A lysine on one helix, close to an arginine on another, marks the charged end of this binding site, which runs on toward a patch of leucine, tyrosine and methionine side chains. The target is an Hpt domain protein from Pseudomonadota, and the binder is a nanobody.

Target sequence: MSIDGFESLLALYRMSLKDSRQRVRRYWEALGSGELAEQEVEATVNDLRSQLHKLAGSAGSYGFDGLGDQARAMERFWMTWLAHSPNRRPGAAQAGRSLDGNYQRLLKMLDDAIAVASQASQAQE

Starting nanobody: EVQLVESGGGLVQTGDSLRLSCAASGSSFSSSPTAWFRQAPGKQRELVARVSQDGNTLYADFAKVRFTISRDTAKQTVYLQMSSLRPEDTAVYYCAVASDGVIYWGQGTQVTVSS

Predicted structure:
């Protein structure tokens, strides 16, 4: 007798999305706050991009294609921003405001992925 | 990133106990969901036990009575205490940590239970 290996991995992945959501939100709010020292801004953008990269690379394997696609789009935006020198790009807070809609969609998709698998399992029993 | 090293496996007799350890290094490990899986030759990987961020545990039916998962946050280590081992527990045991939307795996530790 055993638990389905994929369903067990899905449950573990879903739990990890709670941490992902918290980190994405923390980085996003830090960039928008205006409170980061100049030398911390690029590091924080890199940290956010890294989180987005991980979601983009993993979510589709667990059936969250929309989440993965949204994360990829936002990752690409920040990669482009990082590729320009500081004097040839908008500040990170200003750049982030252009993505507020994308950010809210990402959070919604994360919340749905965290909740849906658990509710669907319980509902079918 | 997270690097995981399992230890504690070996060859034992039916009825023996073993304690497996999974030590983590790198990024934050302390509250990440963690699980033990096992894979016997020719079989699919199956869950043994997991512990969530808040400390809740879940065990496969074969493990509920005989195995205990625990976490030592200060040492960044997760344990699997196995008792009353049986030949059907023979497998490679893998530690998995879920963090940052990624599942990280160790290389595994072999447990062999002879009759």
């Amino acid at each position: 007798m055993s638990i389905d290996g994929f369903e067990s991995l899905l449950a573990l992945y879903r739990m990890s999305l709670k941490d992902s959501r918290q980190r994405v939100r923390r980085y996003w709010e830090a960039l928008g706050s205006g409170e980061l020292a100049e030398q911390e801004v690029e590091a924080t953008v890199n940290d956010l991009r890294s989180q987005l990269h991980k979601l983009a690379g993993s979510a589709g394997s667990y059936g969250f294609d929309g989440l993965g696609d949204q994360a990829r789009a936002m990752e690409r935006f920040w990669m482009t921003w990082l590729a320009h020198s500081p004097n040839r790009r908008p500040g990170a807070a200003q750049a982030g405001r252009s993505l507020d809609g994308n950010y809210q969609r990402l959070l919604k998709m994360l919340d749905d992925a965290i909740a849906v698998a658990s509710q669907a399992s319980q509902a079918q029993e | 990133e997270v690097q995981l090293v399992e230890s504690g496996g070996g060859l034992v007799q039916t009825g023996d106990s073993l304690r497996l350890s999974c030590a983590a290094s790198g990024s934050s490990f302390s509250s990440s969901p963690t699980a033990w899986f096992r894979q016997a030759p020719g079989k699919q990987r199956e869950l043994v036990a997991r512990v969530s961020q808040d400390g809740n545990t879940l065990y496969a039916d074969f493990a509920k009575v005989r195995f205990t998962i625990s976490r030592d946050t200060a040492k960044q280590t997760v344990y699997l205490q196995m008792s009353s081992l049986r030949p059907e527990d023979t497998a490679v045991y893998y530690c998995a940590v879920a963090s940052d939307g990624v599942i990280y795996w160790g290389q595994g530790t072999q447990v062999t239970v002879s009759s």

All structures here are models, and every verdict on binding is computed from them, not measured. Numbering is sequential along each chain, with no antibody scheme. Mutations are always in the binder, and each design is built on and compared with the best so far, called the parent sequence.

The first design is D100E+V102N, in CDR3. D100 forms salt bridges with target R23 and K54 and packs on Q51, while V102 rests against K54. The pair is favored by the calculation and becomes the parent sequence. E100 keeps the K54 salt bridge and gains backbone hydrogen bonds with target D19 and Q51, and binder N102 and G101 gain them with target S16. This richer polar network probably seats the loop better, though neither mutation can be credited alone.

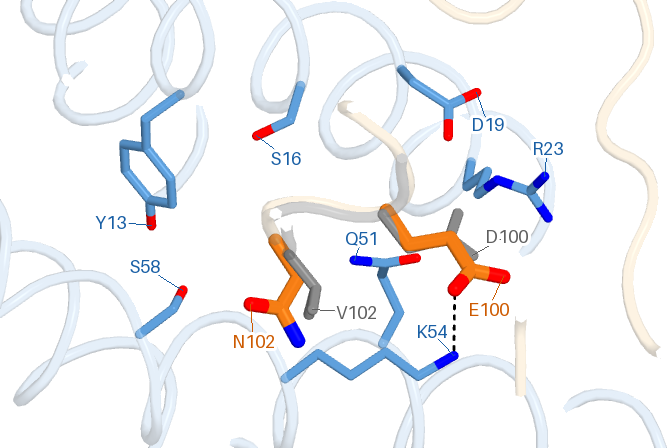
D100E+V102N near target S16, D19, R23, Q51 and K54, with old side chains gray, new ones orange and target residues blue. The close-ups each come from a single predicted structure, whose polar contacts are dashed; the discussion ignores those that don't recur across predictions.

S99T+Y104E alters a serine hydrogen-bonded to target D19 and a tyrosine that grazes K54. The predicted effect is strongly negative. T99 loses the hydrogen bond and E104 finds no lasting partner, although E100 gains a salt bridge with R23. The branched threonine may fit the loop poorly, or the aromatic ring may be missed.

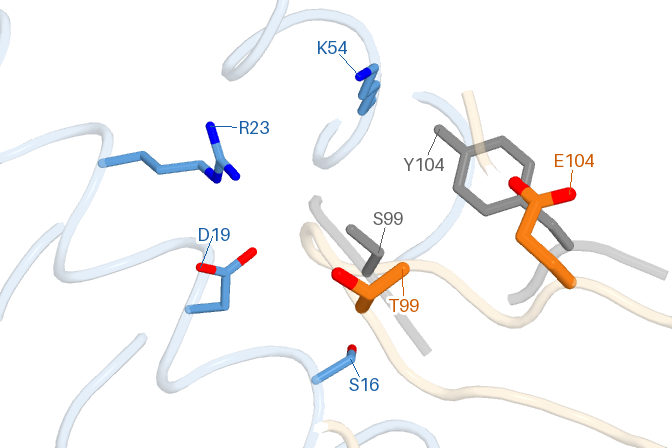
S99T+Y104E beside target S16, D19, R23 and K54.

In S52V+A96I, the CDR2 serine lies against target M15 and the CDR3 alanine only just reaches target L12. This design ranks better, and both mutations join the parent sequence. V52 stays on M15, and I96 and framework F37 now pack on L12, while binder R50 eases away from both target residues. Aliphatic side chains plausibly cover this greasy surface more fully.

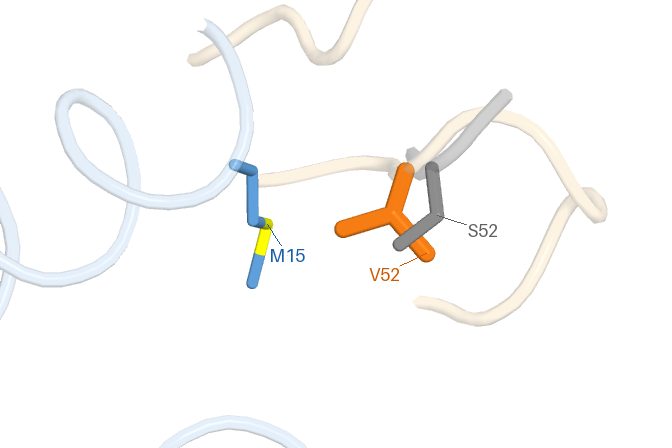
S52V with target M15.

N56R+I103R puts arginines at a CDR2 position with no stable target contact and in place of an isoleucine nestled among target L9, L12 and Y13. It is heavily disfavored by the calculation. No reliable complex emerges, and a charge in that hydrophobic patch is the likelier cause.

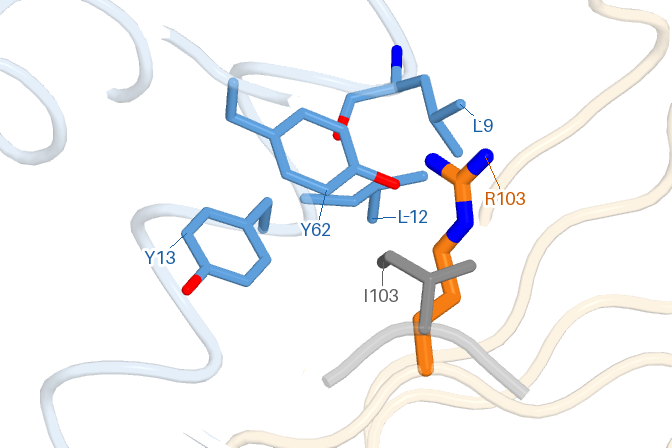
I103R overlaid on the parent sequence's pose, with target L9, L12, Y13 and Y62.

A98I+N102V enlarges an alanine lying on target L12 and replaces the asparagine bonded to target S16. The design is predicted to bind far more weakly. I98 touches L12 and S16, but the nanobody shifts, V102 is left without a steady contact, and the backbone hydrogen bonds of E100 with D19 and Q51 and of G101 with S16 disappear. Added bulk may displace a loop that also lacks its asparagine.

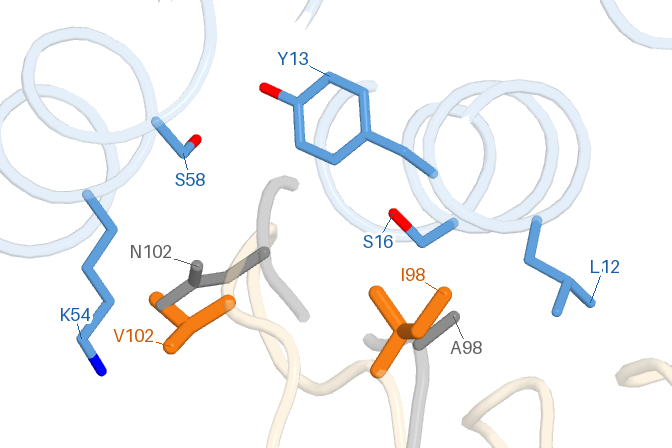
A98I+N102V with target L12, Y13, S16, K54 and S58.

V52N+E100L swaps the valine on target M15 for a polar residue and the glutamate paired with target K54 for a nonpolar one. This is expected to hurt considerably. N52 still meets M15 and L100 packs on D19, R23 and Q51, but the salt bridge is gone, as are the bonds from binder G101 and N102 to S16. Each new side chain seems chemically mismatched to its surroundings.

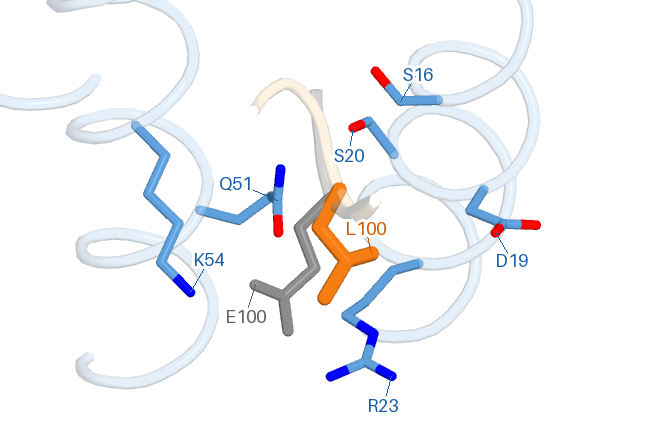
E100L among target S16, D19, S20, R23, Q51 and K54.

R50W+I103F brings in aromatic rings where R50 skims target A11, L12, M15 and Q124 and where I103 packs on L9, L12 and Y13. The result ranks far worse, with no dependable binding pose. Hydrophobicity alone is evidently not enough, and either ring may be too bulky.

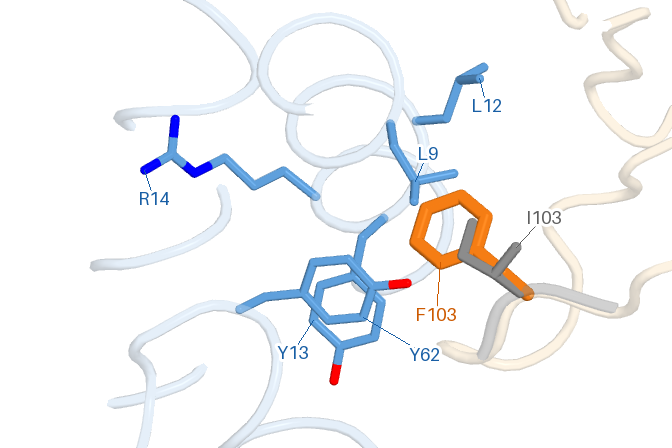
I103F superimposed on the parent sequence's pose, with target L9, L12, Y13 and Y62.

G101S+Y104F changes the glycine whose backbone bonds to target S16 and S58, along with the tyrosine at the edge of K54. The calculation strongly disfavors it and cannot place the nanobody with confidence. Glycine lets a backbone approach closely and turn sharply, so even serine may be too large, although the lost tyrosine hydroxyl could also matter.

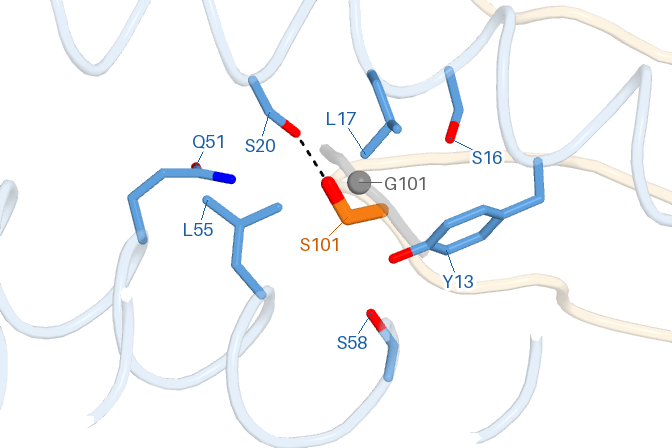
G101S among target S16, L17, S20, Q51, L55 and S58.

In N56Y+E100K, the asparagine has no regular target partner, while the glutamate holds the salt bridge to target K54. Binding is predicted to be much weaker. The model settles on no clear pose, plausibly because a lysine is repelled by target R23 and K54.

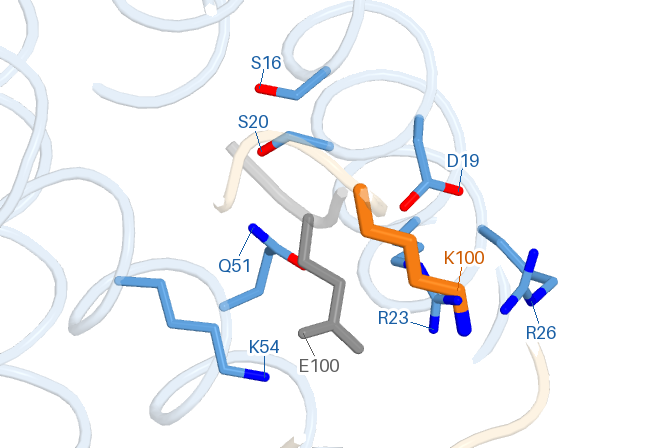
E100K laid onto the parent sequence's pose, near target D19, R23, Q51 and K54.

P33A+R50I replaces the CDR1 proline on target M15 and the arginine that lightly touches the same area. The predicted effect is large and negative. A33 still contacts M15, binder I50 and A35 pack on L12, and binder Q53 bonds to the M15 backbone. These contacts do not explain the decline.

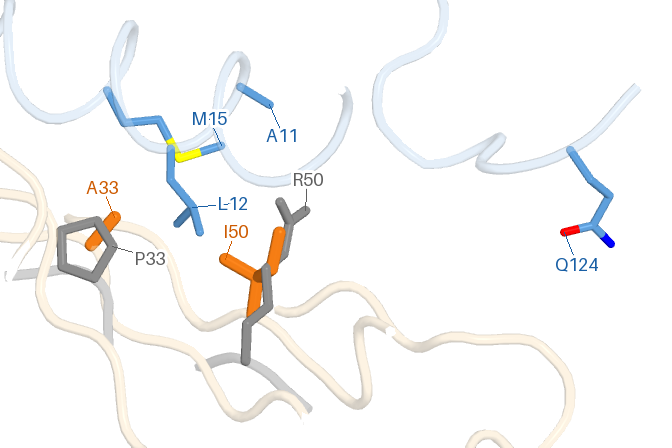
P33A+R50I with target A11, L12, M15 and Q124.

S99H+I103F places rings at the serine now only brushing target S16 and D19 and at the isoleucine on L9, L12 and Y13. It ranks much worse and yields no trustworthy complex. Both designs containing F103 behave this way, which suggests a poor fit for the ring without isolating it.

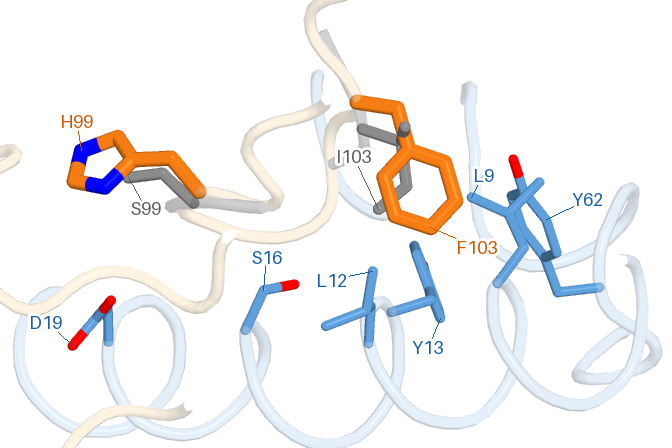
S99H+I103F with target L9, L12, Y13, S16, D19 and Y62.

R50K+G101L keeps a positive charge loosely facing target L12 and M15 and adds a side chain to the glycine bonded to S16 and S58. The pair is expected to hurt greatly. The pose becomes uncertain, as with G101S, consistent with there being little room at position 101.

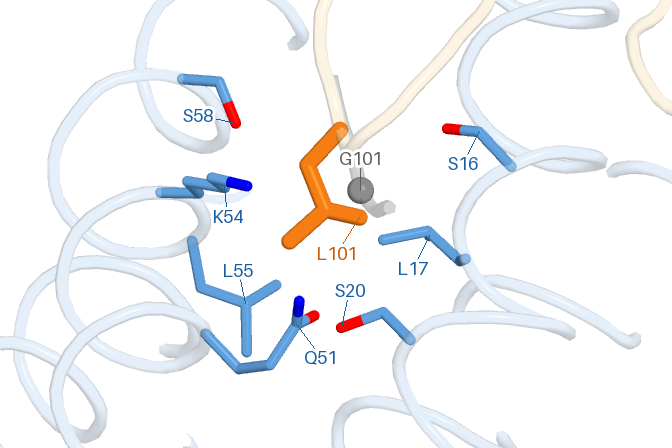
G101L among target S16, L17, S20, K54, L55 and S58.

L58A+Y104I trims a CDR2 leucine resting on target Q124 and replaces the tyrosine that just reaches K54. The design is predicted to bind much more weakly. A58 touches target A123 instead, I104 makes no persistent contact, and E100 trades its backbone bond with D19 for one with S20. Lost leucine packing or altered support for CDR3 could be responsible.

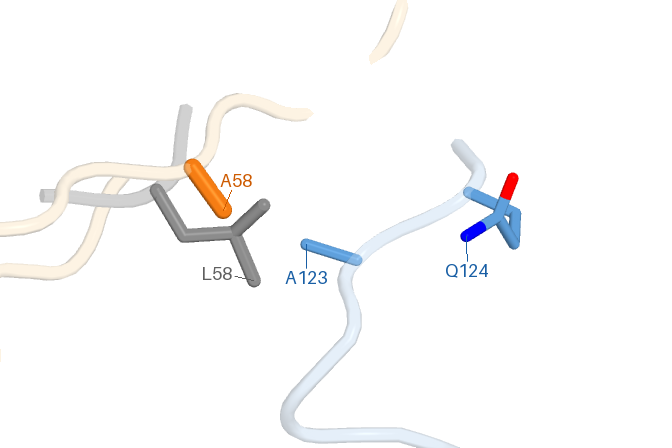
L58A with target A123 and Q124.

P33L+R50H changes the proline against target M15 and the arginine skirting A11, L12, M15 and Q124. This combination is sharply disfavored, and no convincing pose is found. Both designs lacking P33 fare poorly, perhaps because proline shapes CDR1, but both also lose R50.

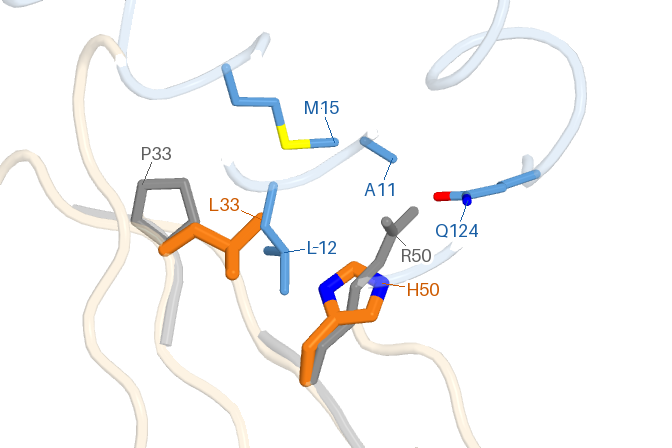
P33L+R50H overlaid on the parent sequence's pose, with target A11, L12, M15 and Q124.

V52S+N102V returns the valine on target M15 and the asparagine bonded to target S16 to their starting identities. It ranks worse. S52 remains on M15 and V102 goes back to K54, but E100 loses its backbone bonds with D19 and Q51, and G101 its bond with S16. The same bonds vanish with A98I+N102V, suggesting that N102 helps organize the loop.

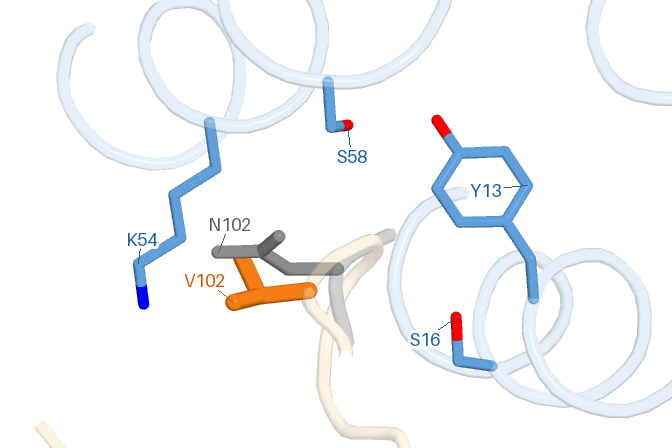
N102V with target Y13, S16, K54 and S58.

S99P+N102K alters the serine in light contact with target S16 and D19 and the asparagine hydrogen-bonded to S16. The predicted effect is strongly negative, with no well-defined complex. Proline may distort the loop, and lysine brings a positive charge near target K54.

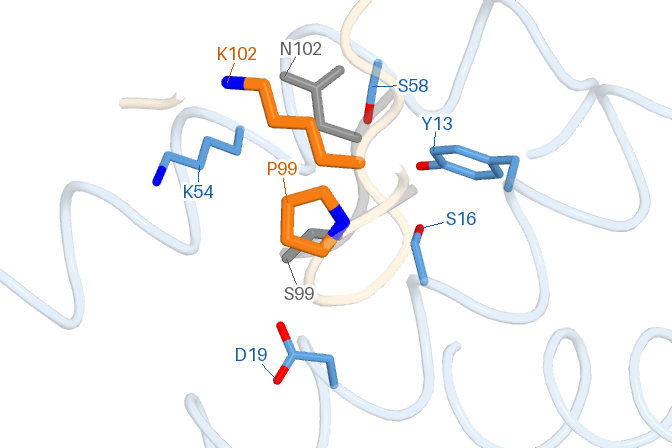
S99P+N102K superimposed on the parent sequence's pose, with target Y13, S16, D19, K54 and S58.

The best design overall carries S52V+A96I+D100E+V102N. It has a confidently modeled interface and is predicted to bind much more tightly than the starting nanobody.

Final sequence: EVQLVESGGGLVQTGDSLRLSCAASGSSFSSSPTAWFRQAPGKQRELVARVVQDGNTLYADFAKVRFTISRDTAKQTVYLQMSSLRPEDTAVYYCIVASEGNIYWGQGTQVTVSS

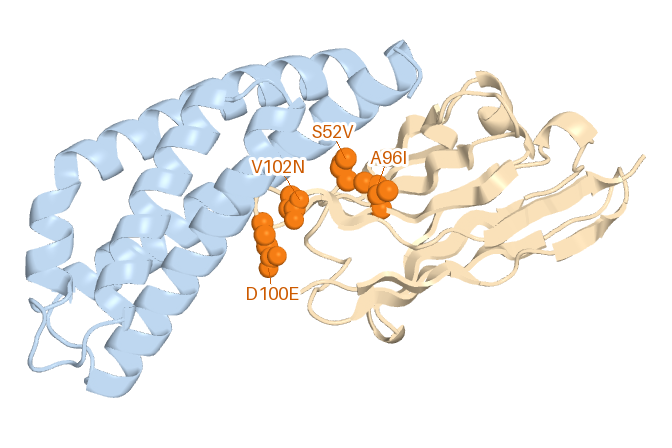
The whole final complex, with the target pale blue, the binder pale orange and the side chains that differ from the start as orange spheres.

The predictions favor a binder that covers the target's hydrophobic patch with modest aliphatic side chains: P33 and V52 on target M15, I96 and A98 on L12, and I103 on L9, L12 and Y13. Framework F37, L47 and W105 extend this cover toward the target's N-terminus, and binder L58 reaches Q124. At the polar end, they favor glutamate at binder position 100 facing target R23 and K54, glycine at 101 bonding to S16 and S58, and asparagine at 102 bonding to S16.

They argue against positive charge at binder positions 100, 102 and 103, any side chain at 101, and extra bulk at 98, 99 or 103. Binder R50, S99 and Y104 touch the target only lightly, yet every design replacing one ranks far worse, so they are best kept. Since all mutations come in pairs, these preferences for individual positions remain inferences.